Design review of a minibinder against Leptolinea thioredoxin

The starting design is an 82-residue minibinder that lays two helices against thioredoxin from Leptolinea, a member of a family of small redox proteins.

Target sequence: MSNVQFLQSADYAKKVEKSTRPVILDFGAEWCSPCKRLSPILENLAAEWTGKVDVFSVDADSSSDLVMRYGVMSLPTLVLIKSGKEVTRVVGLQNKEKLIAHFTPHL

Starting binder sequence: NFYLFIYLLFKLIDKFFKKFMKKYMKKFKKLLKAIKKLEKKNPKKVKKLEEKLEKEKKLLKPLLKFFFKFQQFMQEFLELLP

On the binder's first helix, K18, M21 and M25 gather around target M73, while M25 and F28 lie against target M68. Farther along, binder L32 rests on target R69, and binder K36 forms a salt bridge with target E17. The second helix brings L60 and L64 to target M68 and sets F68 among target W31, V67 and the loop from V72 to L75. Binder Q71 hydrogen-bonds to the backbone of that loop at M73.

All structures and binding effects here are computed, and none is measured. Each variant makes one or more swaps in the running best and is compared with it.

Variant 1. The swap is Q to F at position 75, on the second helix, where the glutamine has no stable contact with the target. Predicted binding is essentially unchanged, so the starting design remains the running best. The new ring lies against target P34 and R37, binder E79 forms a salt bridge with target R37, and binder K22 reaches target M73. Proline and the stem of an arginine are reasonable partners for an aromatic ring, but these additions bring no clear benefit here.

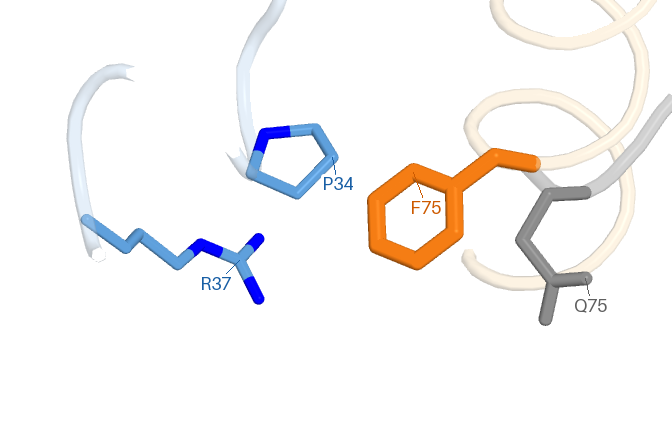
Q to F at binder position 75 beside target P34 and R37, with the old side chain in gray, the new one in orange and target residues in blue. Only one of the repeated predictions is pictured each time, with dashes for its possible hydrogen bonds; the discussion ignores those that don't recur across predictions.

Variant 2. Two swaps come together, K to P at position 29 and K to A at position 69. Binder K29, on the first helix, only grazes the target from M68 to G71, while binder K69, on the second, rests on target W31. The result is a predicted loss, and neither swap is kept. The proline brushes target M68 and R69, and the alanine hardly reaches W31. Binder M25 and Q75 pick up contacts, but K18, K61 and K65 lose theirs with target M73, S64 and D61. Proline may disturb the helix, and alanine leaves the tryptophan less covered; either could be responsible.

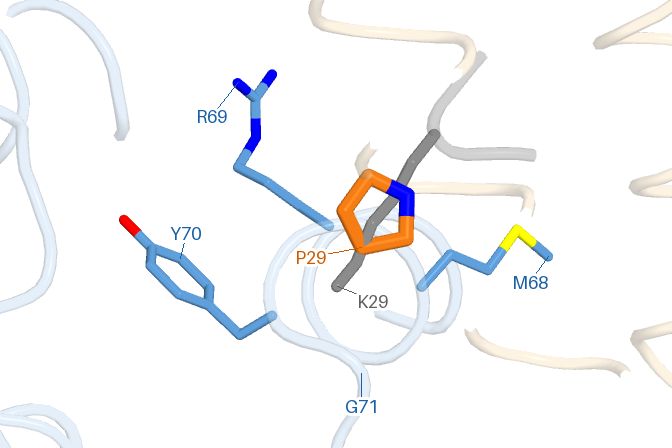
K to P at binder position 29, shown with target M68, R69, Y70 and G71.

Variant 3. This variant changes K to Q at position 29, replacing the lysine that skims target M68 through G71. It is expected to be a stronger binder and becomes the running best. Q29 hydrogen-bonds to the backbone of target M68 and R69 and packs against R69, while binder M25 gains contact with target V72. A neutral amide probably suits this spot because it can bond to exposed backbone without placing a positive charge beside the arginine. Unlike proline, it also fits comfortably within a helix.

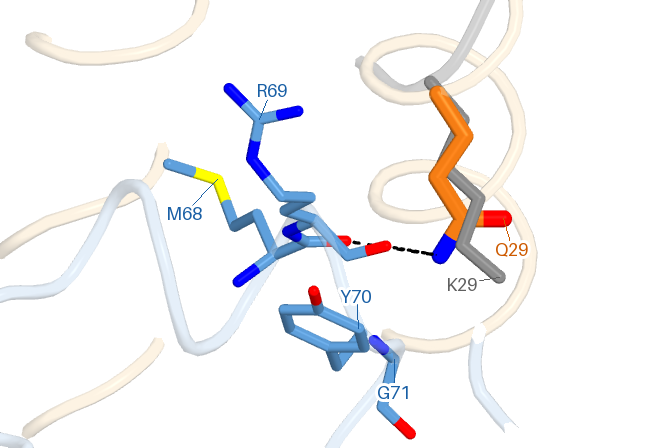
K to Q at binder position 29, with target M68, R69, Y70 and G71 alongside.

Variant 4. The swaps are K to M at position 36 and F to M at position 68. The lysine pairs with target E17, and the phenylalanine sits among target W31, V67 and V72 through L75. Together they give a predicted loss and are dropped. Binder M36 makes no lasting contact, and the methionine at 68 keeps target W31, V72, M73 and L75 but misses V67 and S74. Binder K18 and M21 also leave target M73. New salt bridges from binder K57 and K65 to target D65 and D61 do not compensate. The missing E17 pairing and the looser fit at 68 are both plausible causes.

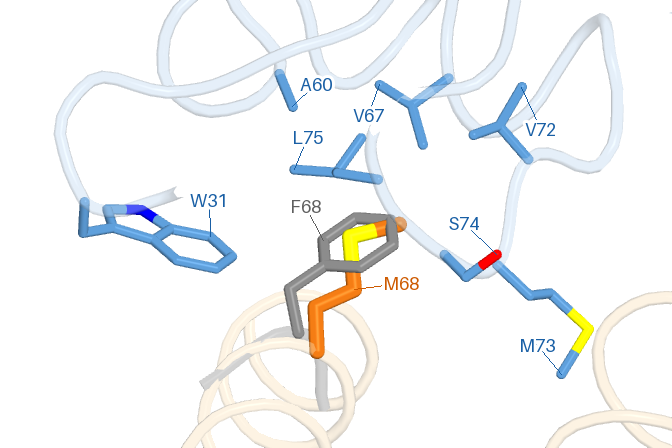
F to M at binder position 68, amid target W31, A60, V67 and V72 through L75.

Variant 5. K to R at position 36 is combined with K to V at position 61. These lysines contact target E17 and S64, respectively. The model expects a weaker binder, so the running best stands. R36 gives up the salt bridge and lies near the like-charged target R69. V61 touches target S64 and M68, while binder M25, F28 and F68 lose contact with target M68, D65 and V72, respectively. Charge repulsion may contribute, as may valine's poor fit to helices, but this variant cannot separate the two.

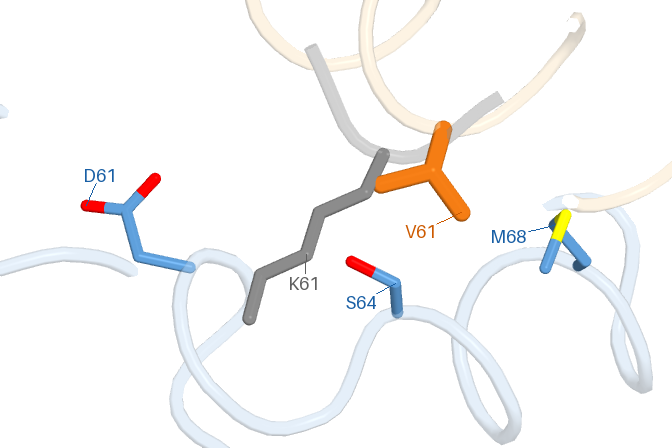
K to V at binder position 61, near target D61, S64 and M68.

Variant 6. Next is Q to E at position 71, on the second helix. In the current running best, this glutamine has no consistent contact with the target. The prediction hardly moves, and the swap is not kept. The glutamate finds no steady partner either, which probably explains why the added charge matters so little.

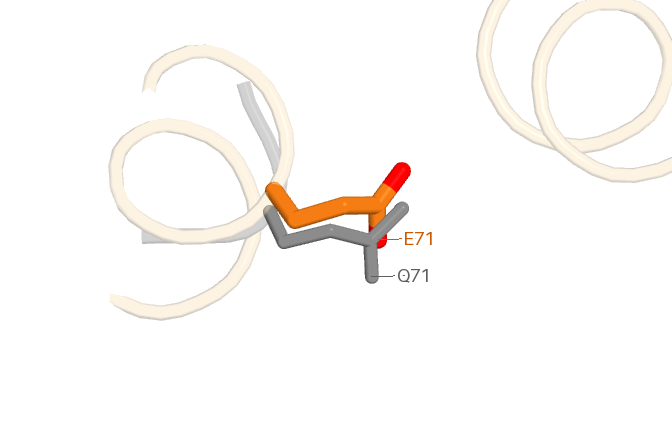
Q to E at binder position 71, with no target residue near enough to be drawn.

Variant 7. The swap is L to E at position 32, where the first helix's leucine leans on target R69. This brings a predicted gain, and E32 joins Q29 in the running best. The glutamate forms a salt bridge with R69, although binder M25 loses its contact with target V72. Leucine can offer an arginine only nonpolar packing, so answering the charge directly is the likely advantage.

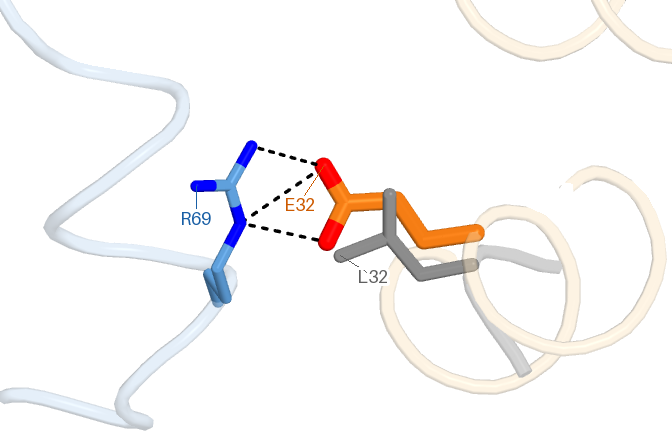
L to E at binder position 32, next to target R69.

Variant 8. Q to F at position 75 is now tried with Q29 and E32 in place, the glutamine still lacking a stable target contact. Again there is no appreciable change in predicted binding, and the running best stays. The ring only brushes target P34 and R37, and the salt bridge from binder E79 to R37 reappears. The ring may be too loosely seated to add much.

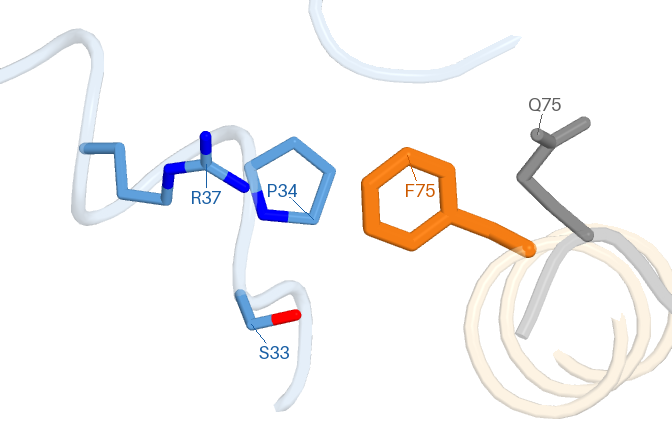
Q to F at binder position 75, shown with target S33, P34 and R37.

Variant 9. This variant changes K to D at position 57, where the second helix's lysine lies against target D65 and M68. Predicted binding stays level, and the lysine is retained. The aspartate hydrogen-bonds to target S64 and still touches M68. Binder K61 also bonds to the backbone of target S62, and binder F68 reaches target A60. Tolerance of a charge reversal suggests that the charge at 57 contributes little.

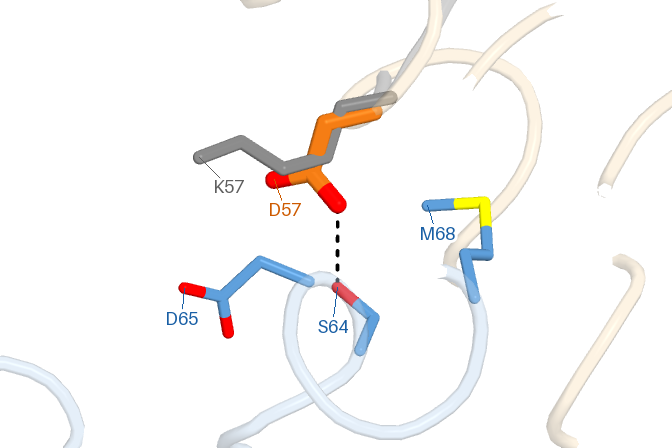
K to D at binder position 57, near target S64, D65 and M68.

Variant 10. The swap is Q to N at position 72, on the second helix, where the glutamine rests on target W31 in the running best. The variant is expected to bind about as well and is not adopted. N72 keeps that contact and hydrogen-bonds to the backbone of target W31 and S33. Binder F68 reaches target A60, and binder E79 pairs with target R37. The shorter amide appears well placed for this loop, and the contacts do not explain why no benefit follows.

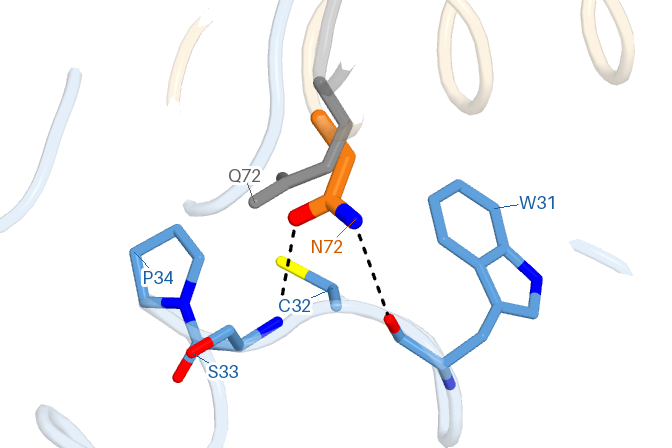
Q to N at binder position 72, facing target W31, C32, S33 and P34.

Variant 11. Here the swap is K to R at position 57, replacing the lysine against target D65 and M68. It yields neither a predicted gain nor a loss, leaving the running best as it is. Arginine preserves both contacts and adds a hydrogen bond to target S64. As with aspartate, that bond seems worth little, perhaps because water can satisfy the serine just as well.

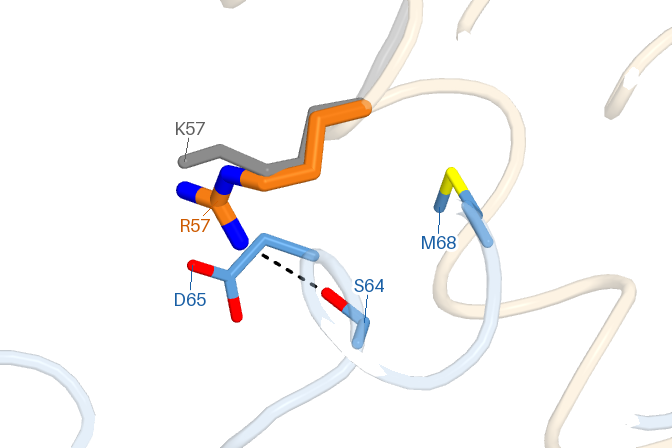
K to R at binder position 57, with target S64, D65 and M68.

Variant 12. F to V at position 68 replaces the ring lodged among target W31, V67 and V72 through L75. The predicted loss is large, and the phenylalanine stays. Valine reaches only target W31 and L75, and binder Q71 loses its hydrogen bond to the backbone of target M73. Binder K65 shifts from target D61 to W31, with binder K61 taking up D61. Because this swap is made alone, it ties the loss to position 68. A short, branched side chain probably leaves this largely hydrophobic pocket underfilled, consistent with the reduced packing seen with methionine.

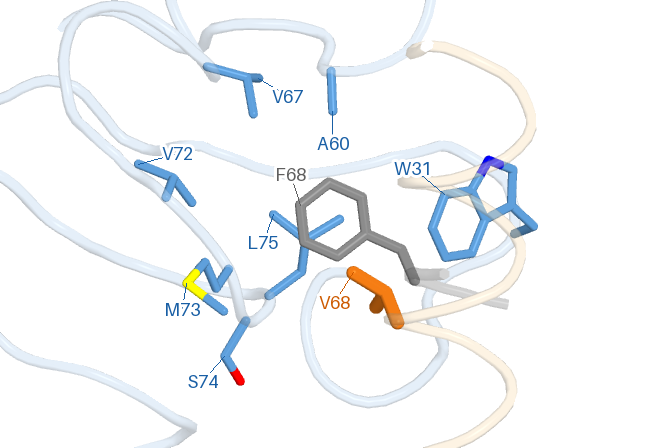
F to V at binder position 68, amid target W31, A60, V67 and V72 through L75.

Variant 13. Q to N at position 72 is paired with Q to F at position 75. The first glutamine rests on target W31, and the second has no stable partner. The pair gives a predicted gain, and both swaps enter the running best. N72 bonds to the backbone of target W31 and S33, while F75 packs against target S33, P34 and R37. Binder E76 now touches and hydrogen-bonds to target S33, and binder E79 pairs with target R37. Neither swap helps alone on the same background, so they appear to cooperate. The asparagine may hold the helix close enough to the loop for the ring and E76 to settle.

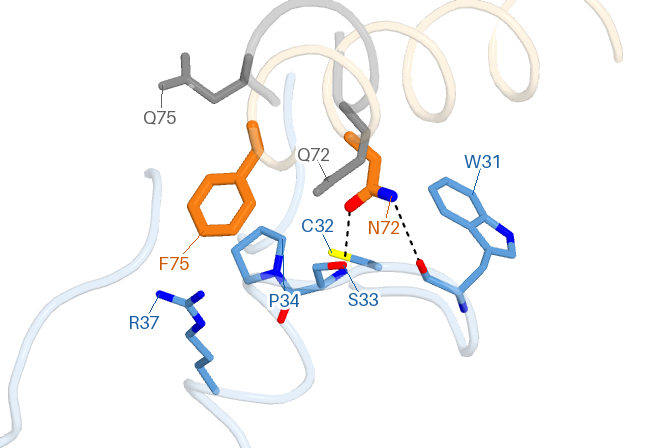
Q to N at binder position 72 and Q to F at position 75, beside target W31 through P34 and R37.

Variant 14. Q to E at position 71 is tried in the updated design, where the glutamine bonds to the backbone of target M73 and touches S74. Expected binding is much the same, so Q71 remains. The glutamate stays against target S74 and hydrogen-bonds to it, as does binder K18. These bonds plausibly offset the lost backbone bond.

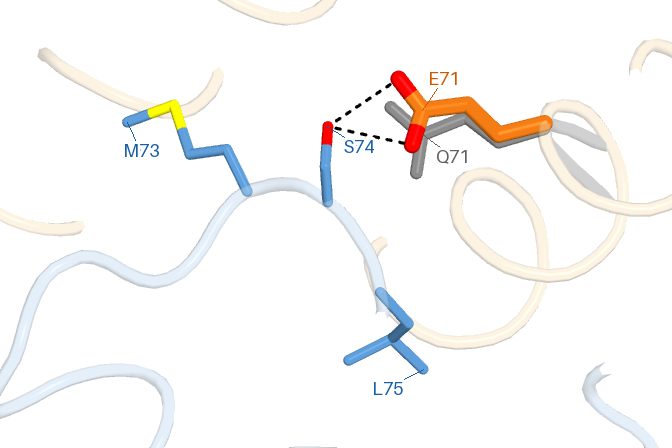
Q to E at binder position 71, near target M73, S74 and L75.

Variant 15. The swap is F to Y at position 75, whose ring covers target S33, P34 and R37. The prediction shows no real difference, and phenylalanine is kept. Tyrosine still packs against S33 and P34 and hydrogen-bonds to R37, while binder K57 loses contact with target M68. The shared ring probably supplies what this patch needs, with little added by the hydroxyl.

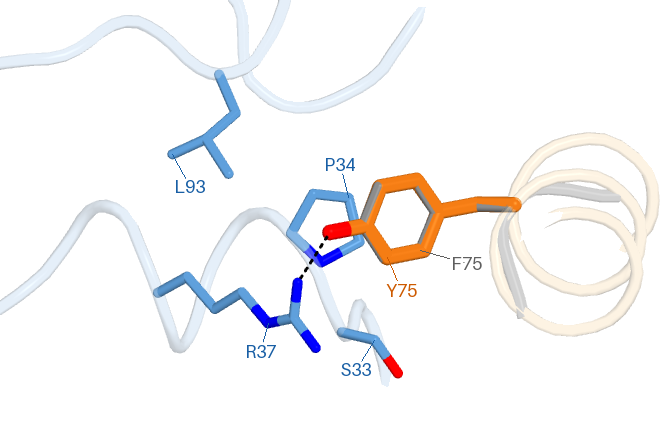
F to Y at binder position 75, shown with target S33, P34, R37 and L93.

Variant 16. This variant changes K to H at position 57, where the lysine now touches only target M68. Predicted binding holds steady, and the swap is not carried forward. Histidine lies against target D65 and M68 and hydrogen-bonds to S64. With aspartate and arginine behaving similarly, this position appears permissive.

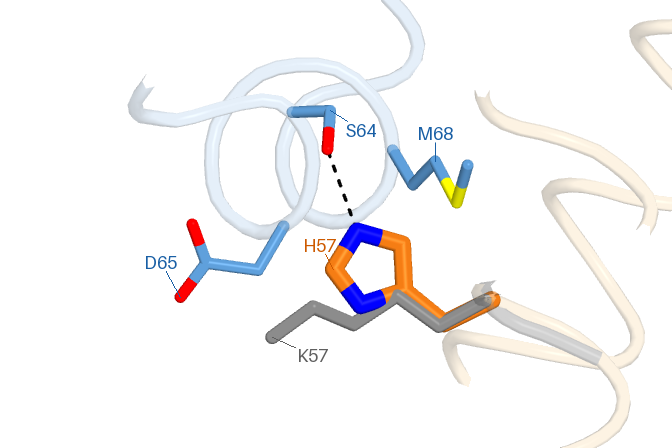
K to H at binder position 57, with target S64, D65 and M68.

The overall best design is variant 13, which carries K to Q at position 29, L to E at position 32, Q to N at position 72 and Q to F at position 75. It shows a large predicted gain over the start, and its interface is modelled with confidence.

Final binder sequence: NFYLFIYLLFKLIDKFFKKFMKKYMKKFQKLEKAIKKLEKKNPKKVKKLEEKLEKEKKLLKPLLKFFFKFQNFMFEFLELLP

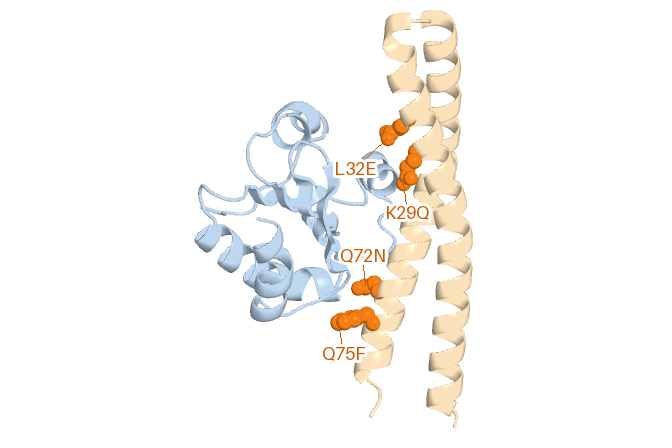
The whole final complex, with the target in pale blue, the binder in pale orange and the side chains that differ from the start as orange spheres.

Against this target, the predictions favor a hydrophobic center with well-matched polar groups around it. The clearest requirement is a large side chain at binder position 68, with phenylalanine the best of those tried, filling the pocket lined by target W31, A60, V67 and V72 through L75. Binder M21, M25, F28, L60, L64 and F67 cover target M68 and M73 between them, though their individual contributions are untested.

Near target R69, the predictions favor a neutral amide at binder position 29 for the backbone and an acid at 32 for the charge. At the target patch from W31 to R37, they favor asparagine at binder position 72 together with phenylalanine or tyrosine at 75, supported by binder E76 and E79. Binder position 57 accepts varied polar side chains, and 71 takes glutamine or glutamate.

The main thing to avoid is a small side chain at binder position 68. Proline at 29, alanine at 69, valine at 61, methionine at 68 and replacing the K36 that pairs with target E17 also warrant caution, although each is seen only in a double swap with a predicted loss.